# Mutating a minibinder against a Streptomyces anti-sigma factor antagonist

Target, an anti-sigma factor antagonist from Streptomyces: MTIHQPQPATPGPLPVNAPHGDFDEDTLPPLEIRIREAVNTHGGLILDAGNITFGDSTFLHLLLATHQQADLRIAAPSPAVTRLISIVGADQVLSIHPTVEAALHG

Starting minibinder: MSPGDAREIRAAIAILARAEREGGAPLSPEEEAQVSRTHDRYVDRVPDLFQQMLKEAFERAKGMTGLEKIIFMKAVIELIYYFLA

Co-folded model of the target and the binder:
Amino acid sequence: MTIHQPQPATPGPLPVNAPHGDFDEDTLPPLEIRIREAVNTHGGLILDAGNITFGDSTFLHLLLATHQQADLRIAAPSPAVTRLISIVGADQVLSIHPTVEAALHG
Amino acid sequence: MSPGDAREIRAAIAILARAEREGGAPLSPEEEAQVSRTHDRYVDRVPDLFQQMLKEAFERAKGMTGLEKIIFMKAVIELIYYFLA
Repeated sequence: MTIHQPQPATPGPLPVNAPHGDFDEDTLPPLEIRIREAVNTHGGLILDAGNITFGDSTFLHLLLATHQQADLRIAAPSPAVTRLISIVGADQVLSIHPTVEAALHG
Repeated sequence: MSPGDAREIRAAIAILARAEREGGAPLSPEEEAQVSRTHDRYVDRVPDLFQQMLKEAFERAKGMTGLEKIIFMKAVIELIYYFLA
């Protein structure tokens, strides 16, 4: 039984996700799950990338694929993430912000 | 993506990975042709937004040499692989 008609609610603020460490094919799945949950529940997320110490092409693909489907905002990317994003020009596509606070307002 | 497509793309990645391990060693003409064909054959299958992104990245890459160019090309082919996988 549907208790009420589904109504789009005004979304609350985007959740902030702040993963730590290295992300590659072996370590990516838990992050993928958290991103999918945030997208499904809130329509997007802020990814605080300041403590991501390494990302490979699987990580880059996850960012780009999420960007296609949702409001993904990348905040405070570490030097490693900044370099990875820059290699293929993803910095011209992704929504990148110098701080989490800036991403919240963006 | 078919197993044959995956094998072709991984072969191109292996060429670039070897060159990267060798500090950006020049590809042979045959290796260059194989990497180029793989890119050209598969890039149109990624989403349009990323096709445009890569096109602009290639314009910026025209000044790249040696190891930097190998790293760039490897990232491009790997990204294509993961979008098609």

All structures and binding outcomes here are computed predictions, not measurements.

## Met53Ala/Arg60Thr

With the starting binder as the reference, what does Met53Ala/Arg60Thr do?

Prediction: The design scores far below the reference and cannot be placed reliably on the target. In the reference, Met53 on binder helix 3 lies against target Leu64, Val88, Gly89, Ala90 and Val93, while binder Arg60 only grazes the surface. Alanine probably leaves this nonpolar patch uncovered, though the two mutations are not separated.

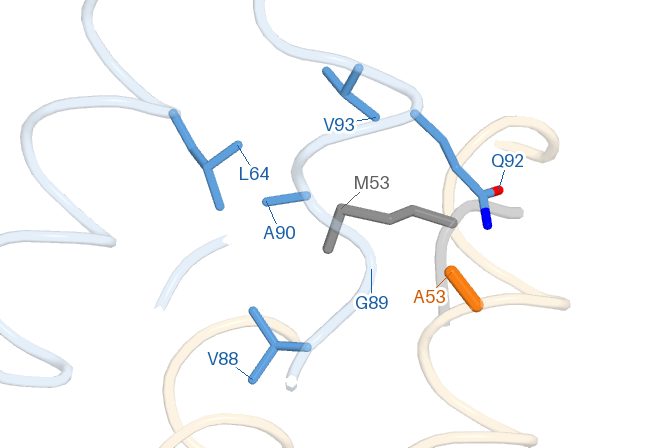
Met53Ala, with the old side chain gray, the new one orange, and target residues including Leu64, Val88 and Val93 blue. In every panel, a dashed line is a polar contact in that particular model; the discussion ignores those that don't recur across predictions.

## Ala57Leu/Tyr82Asn

How does the binder respond to Ala57Leu/Tyr82Asn?

Prediction: The modelled interface deteriorates sharply, leaving no dependable binding arrangement. Ala57 on binder helix 3 normally meets target Val88, and Tyr82 on helix 4 covers target Ser57, Thr58 and His61. Leucine may crowd the first site, while asparagine may be too short for the second.

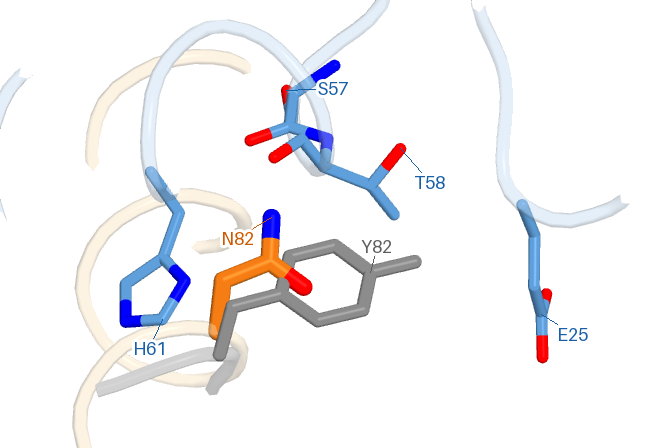
Tyr82Asn, overlaid on the reference pose, with target Ser57, Thr58 and His61.

## Leu49Tyr/Ala57Thr

What follows when Leu49Tyr/Ala57Thr adds hydroxyl groups to binder helix 3?

Prediction: The design scores about level with the reference and is not kept. Tyr49 retains leucine's contact with target Val93, reaches target Leu64 and Gln68, and hydrogen-bonds to the Leu64 backbone. Binder Thr57 bonds to the backbone of target Val88. These gains may be offset as binder Phe50 loses target Gln68 and binder Met53 loses target Leu64.

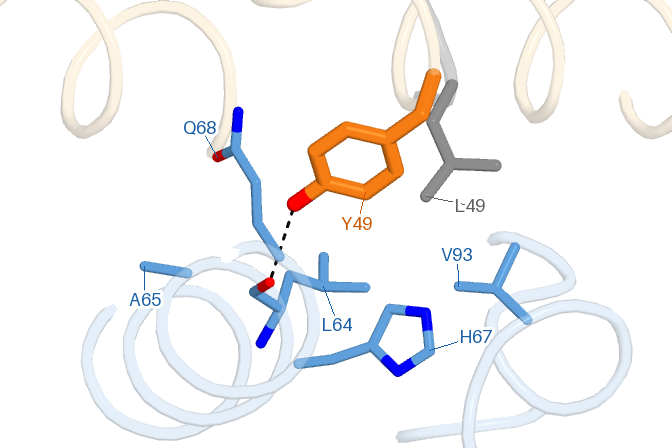
Leu49Tyr beside target Leu64, Gln68 and Val93.

## Leu79Thr

Where does Leu79Thr, on binder helix 4, leave the design?

Prediction: It scores far below the reference. Leucine nestles against target Leu60, His61 and Leu64, whereas threonine only hydrogen-bonds to His61. Binder Pro47 and Phe83 also lose contact with target Gln68 and His61, respectively. The new polar bonds apparently cannot replace buried hydrocarbon.

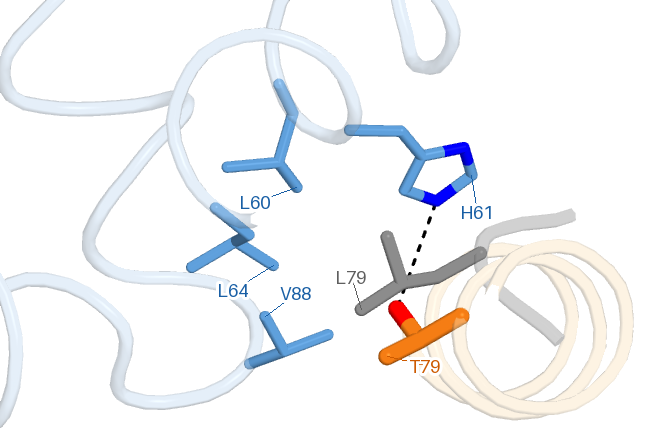
Leu79Thr among target Leu60, His61, Leu64 and Val88.

## Tyr82Gln/Phe83Gln

What happens when Tyr82Gln/Phe83Gln exchanges rings for amides on binder helix 4?

Prediction: The modelled interface deteriorates greatly. The rings together cover target Ser57, Thr58, His61 and Leu64, but the glutamines reach only His61, to which Gln83 hydrogen-bonds. Binder Glu78 also lets go of target Ser57. A new salt bridge from binder Arg60 to target Asp91 seems too little compensation.

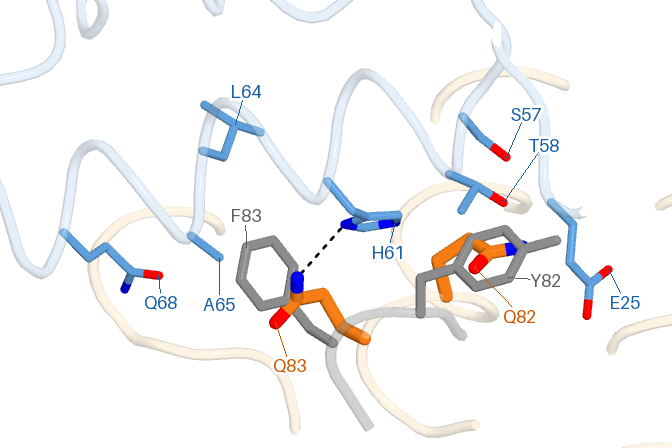
Tyr82Gln/Phe83Gln facing target Ser57, Thr58, His61 and Leu64.

## Phe83Asn

How does Phe83Asn fare on its own?

Prediction: This design scores below the reference. The binder's phenylalanine rests on target His61 and Leu64, while asparagine merely brushes His61. The small polar amide probably lacks the reach and nonpolar surface to cover this stretch of target helix.

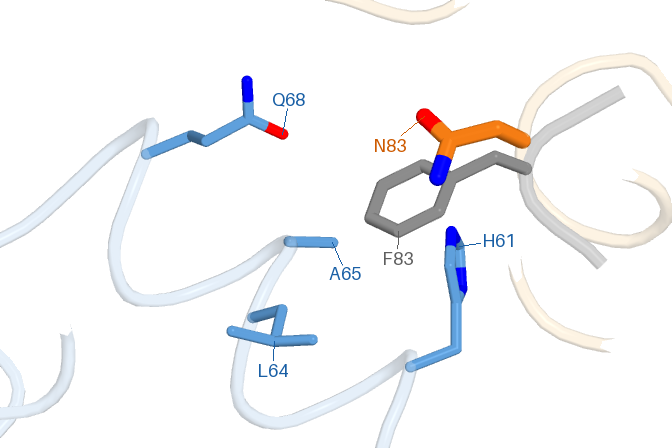
Phe83Asn near target His61, Leu64 and Ala65.

## Leu49Ile/Met53Ile

Leu49Ile/Met53Ile keeps both helix 3 positions hydrophobic, so what is the result?

Prediction: The design scores far below the reference, and its placement becomes uncertain. Binder Leu49 and Met53 originally share target Val93, with methionine extending across the patch around target Val88. Isoleucine branches close to the backbone and may fit poorly, although either mutation could be responsible.

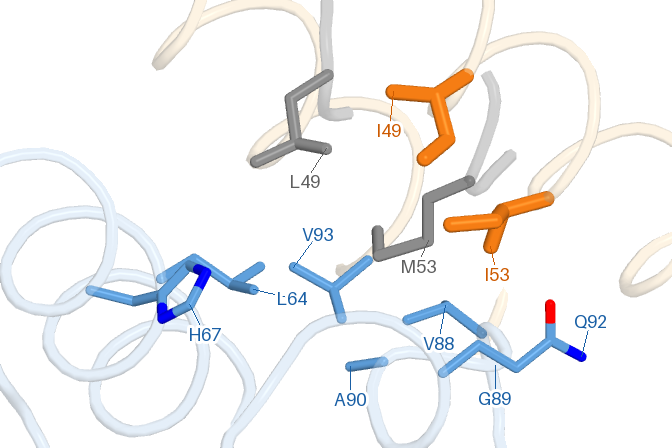
Leu49Ile/Met53Ile with target Leu64, Val88 and Val93.

## Gly4Glu/Tyr81Leu

What comes of Gly4Glu/Tyr81Leu, on binder helices 1 and 4?

Prediction: The modelled interface deteriorates. Neither position touches the target consistently, before or after, so direct contacts do not explain this. Elsewhere, binder Leu79 loses target His61 and Leu64, while binder Arg60 gains a salt bridge to target Asp91, suggesting an indirect shift in fit.

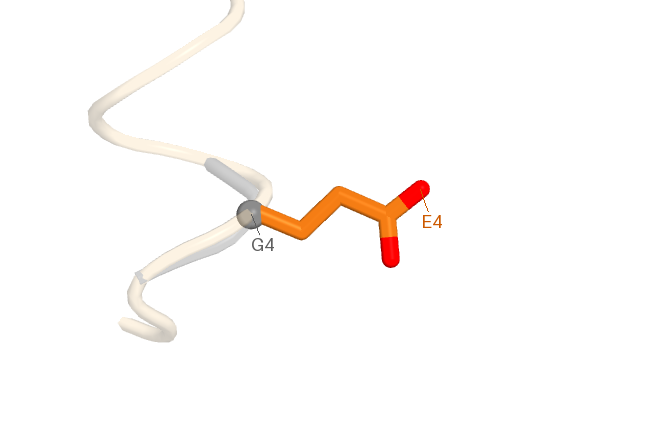
Gly4Glu, with the old binder overlaid on the new pose and no target residue near enough to draw.

## Met53His/Ala57Val

How does binder helix 3 take Met53His/Ala57Val?

Prediction: The design scores far below the reference, with no trustworthy model of the complex. Both original residues touch target Val88. Histidine brings a polar ring to a largely nonpolar patch, and valine adds bulk where alanine already reaches the target. Either might disturb the fit.

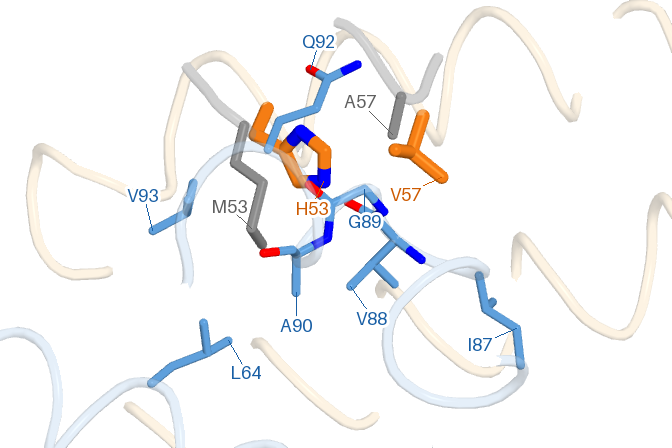
Met53His/Ala57Val, superimposed on the reference pose, with target Leu64, Val88 and Val93.

## Glu30Ala/Tyr82Asp

What is the effect of Glu30Ala/Tyr82Asp, which removes one negative charge and adds another?

Prediction: The modelled interface deteriorates severely, and no clear docking emerges. Glu30 on binder helix 2 has no lasting target contact. Losing the Tyr82 ring from target Ser57, Thr58 and His61 is therefore the likelier cause, though it is not tested alone.

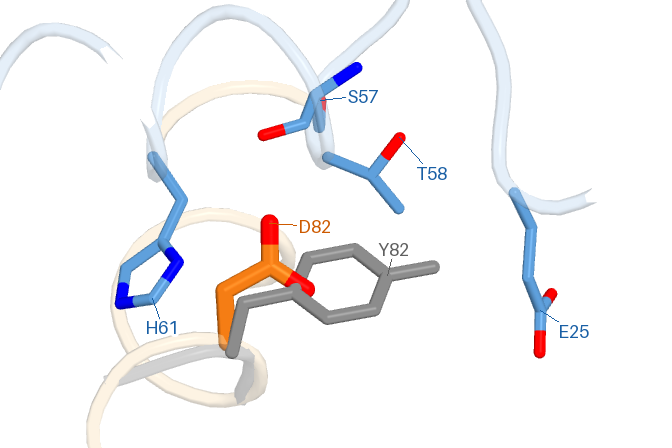
Tyr82Asp, laid over the reference pose, beside target Ser57, Thr58 and His61.

## Phe72Trp/Leu79Tyr

What do the larger side chains of Phe72Trp/Leu79Tyr do on binder helix 4?

Prediction: The design scores far below the reference and has no well-defined bound position. Binder Phe72 originally leans on target Ile87, and binder Leu79 on target Leu60, His61 and Leu64. One or both new rings may be too bulky for these spaces.

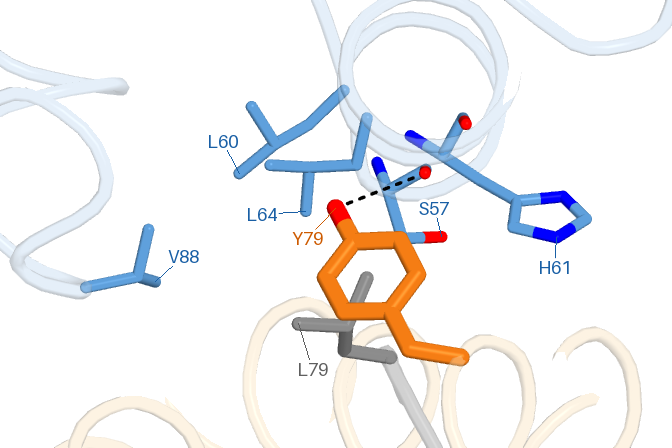
Leu79Tyr amid target Leu60, His61, Leu64 and Val88.

## Glu56Gln

Does removing a charge from binder helix 3 with Glu56Gln change anything?

Prediction: The design scores above the reference and takes its place. Both side chains only skim target Gln92, while a backbone hydrogen bond appears between binder Tyr82 and target His61. A neutral amide may suit this edge, but the local contacts give no clear explanation.

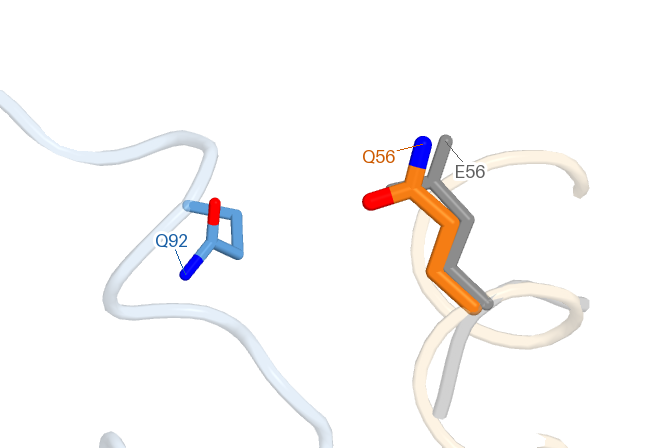
Glu56Gln next to target Gln92.

## Ala75Leu/Phe83Ser

With Gln56 carried forward, how does Ala75Leu/Phe83Ser on binder helix 4 compare?

Prediction: The modelled interface improves, and both mutations enter the reference. Alanine hardly reaches target Ile87 and Val88, whereas leucine settles against both, plus target Ser57, Leu60 and Leu84. Serine gives up phenylalanine's packing against target His61 and Leu64. Filling the mostly hydrophobic pocket plausibly outweighs that loss.

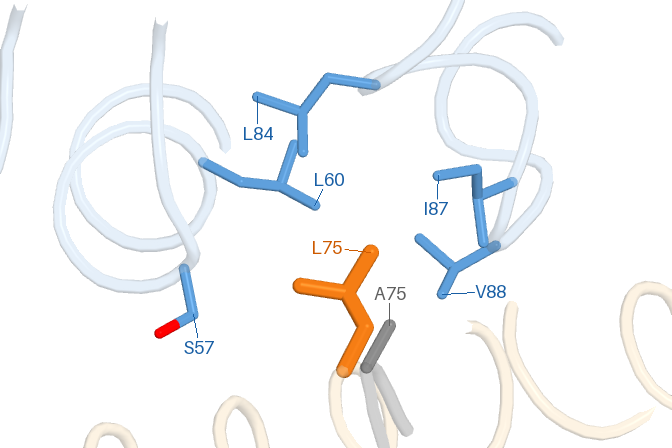
Ala75Leu among target Ser57, Leu60, Leu84, Ile87 and Val88.

## Phe72Thr/Ser83Phe

What if Phe72Thr/Ser83Phe removes one ring from binder helix 4 and puts another back?

Prediction: Scoring above the reference, this design replaces it. Binder Phe83 covers target His61, Leu64 and Ala65, where serine scarcely reached His61. Binder Thr72 keeps target Ile87 but loses Val88, and binder Arg60 gains a hydrogen bond to the Ile87 backbone. A benefit from the restored ring would agree with Phe83Asn, but threonine's share is unknown.

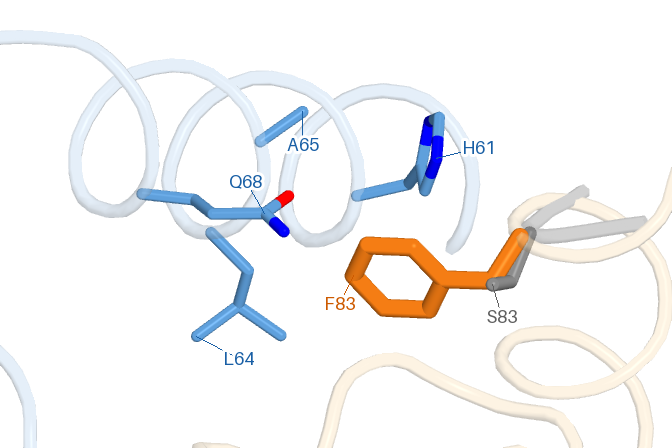
Ser83Phe alongside target His61, Leu64, Ala65 and Gln68.

## Glu78Asp/Tyr82Glu

How does Glu78Asp/Tyr82Glu, also on binder helix 4, measure up?

Prediction: The design scores about the same as the reference, which stays. Asp78 still touches target Ser57 but loses the hydrogen bond. Binder Glu82 now supplies one, keeps tyrosine's contacts with target Ser57, Thr58 and His61, and adds a backbone hydrogen bond with His61. Glutamate may be long enough to stand in for the ring on this polar patch.

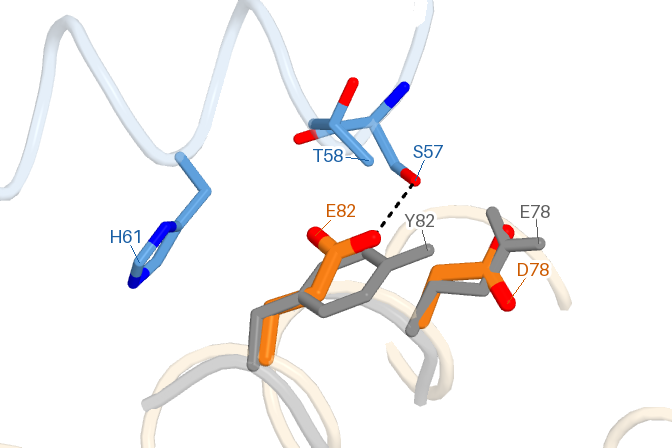
Glu78Asp/Tyr82Glu opposite target Ser57, Thr58 and His61.

## Ala57Leu

What does binder Ala57Leu do as a single mutation?

Prediction: The modelled interface deteriorates sharply. Leucine still meets target Val88, but binder Met53, Thr72 and Leu75 lose target Val93, Ile87 and Leu60, respectively. The larger side chain probably wedges the two surfaces apart.

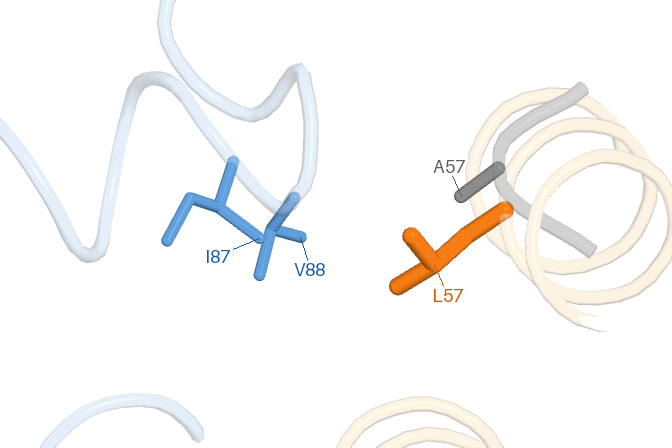
Ala57Leu beside target Ile87 and Val88.

## Phe50Tyr/Ala57Glu

Where does Phe50Tyr/Ala57Glu, on binder helix 3, place the design?

Prediction: It scores below the reference. Tyr50 keeps phenylalanine's contacts with target Leu64 and Val93, trades packing against Gln68 for His67, and hydrogen-bonds to the target backbone at Leu64 and Gln68. Binder Glu57, like alanine, touches target Val88. A charge beside that nonpolar residue may be costly, though neither mutation is isolated.

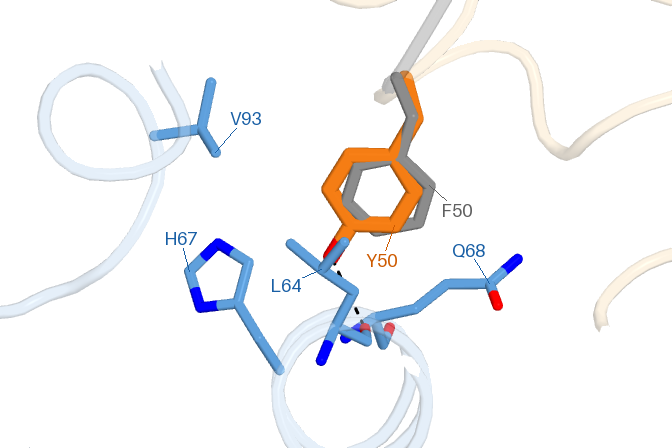
Phe50Tyr with target Leu64, His67, Gln68 and Val93.

## Glu56Gln/Phe72Thr/Ala75Leu

The best design overall carries Glu56Gln/Phe72Thr/Ala75Leu, with position 83 back at phenylalanine. It scores far above the start, and its interface is predicted with confidence.

Final sequence: MSPGDAREIRAAIAILARAEREGGAPLSPEEEAQVSRTHDRYVDRVPDLFQQMLKQAFERAKGMTGLEKIITMKLVIELIYYFLA

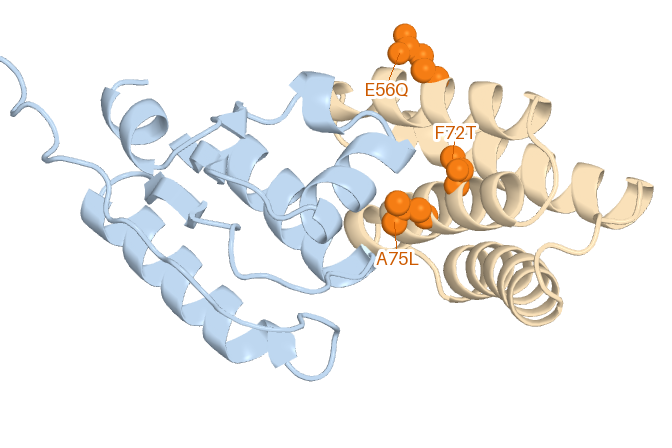
The final complex, with the target pale blue, the binder pale orange and the Glu56Gln/Phe72Thr/Ala75Leu side chains as orange spheres.

The predictions favor a closely fitted hydrophobic face on binder helices 3 and 4. On helix 3, Phe50 and flexible Met53 cover the region around target Leu64 and Val93, while small Ala57 leaves room for target Val88. On helix 4, Leu75 fills the pocket by target Leu60, Leu84 and Ile87, and Leu79 and aromatic Phe83 cover target His61 and Leu64.

At the polar edge around target Ser57, the binder's Glu78 with Tyr82 and Asp78 with Glu82 do about equally well. Neutral glutamine is preferred to glutamate at binder position 56, and threonine is accepted at 72.

The predictions disfavor small polar replacements for binder Leu79 or Phe83 on their own, and leucine at 57. Every design that replaces Met53 or puts asparagine, aspartate or glutamine at 82 also fares poorly, though always with a second mutation. Added hydrogen bonds appear to be an unreliable substitute for well-fitted nonpolar contact.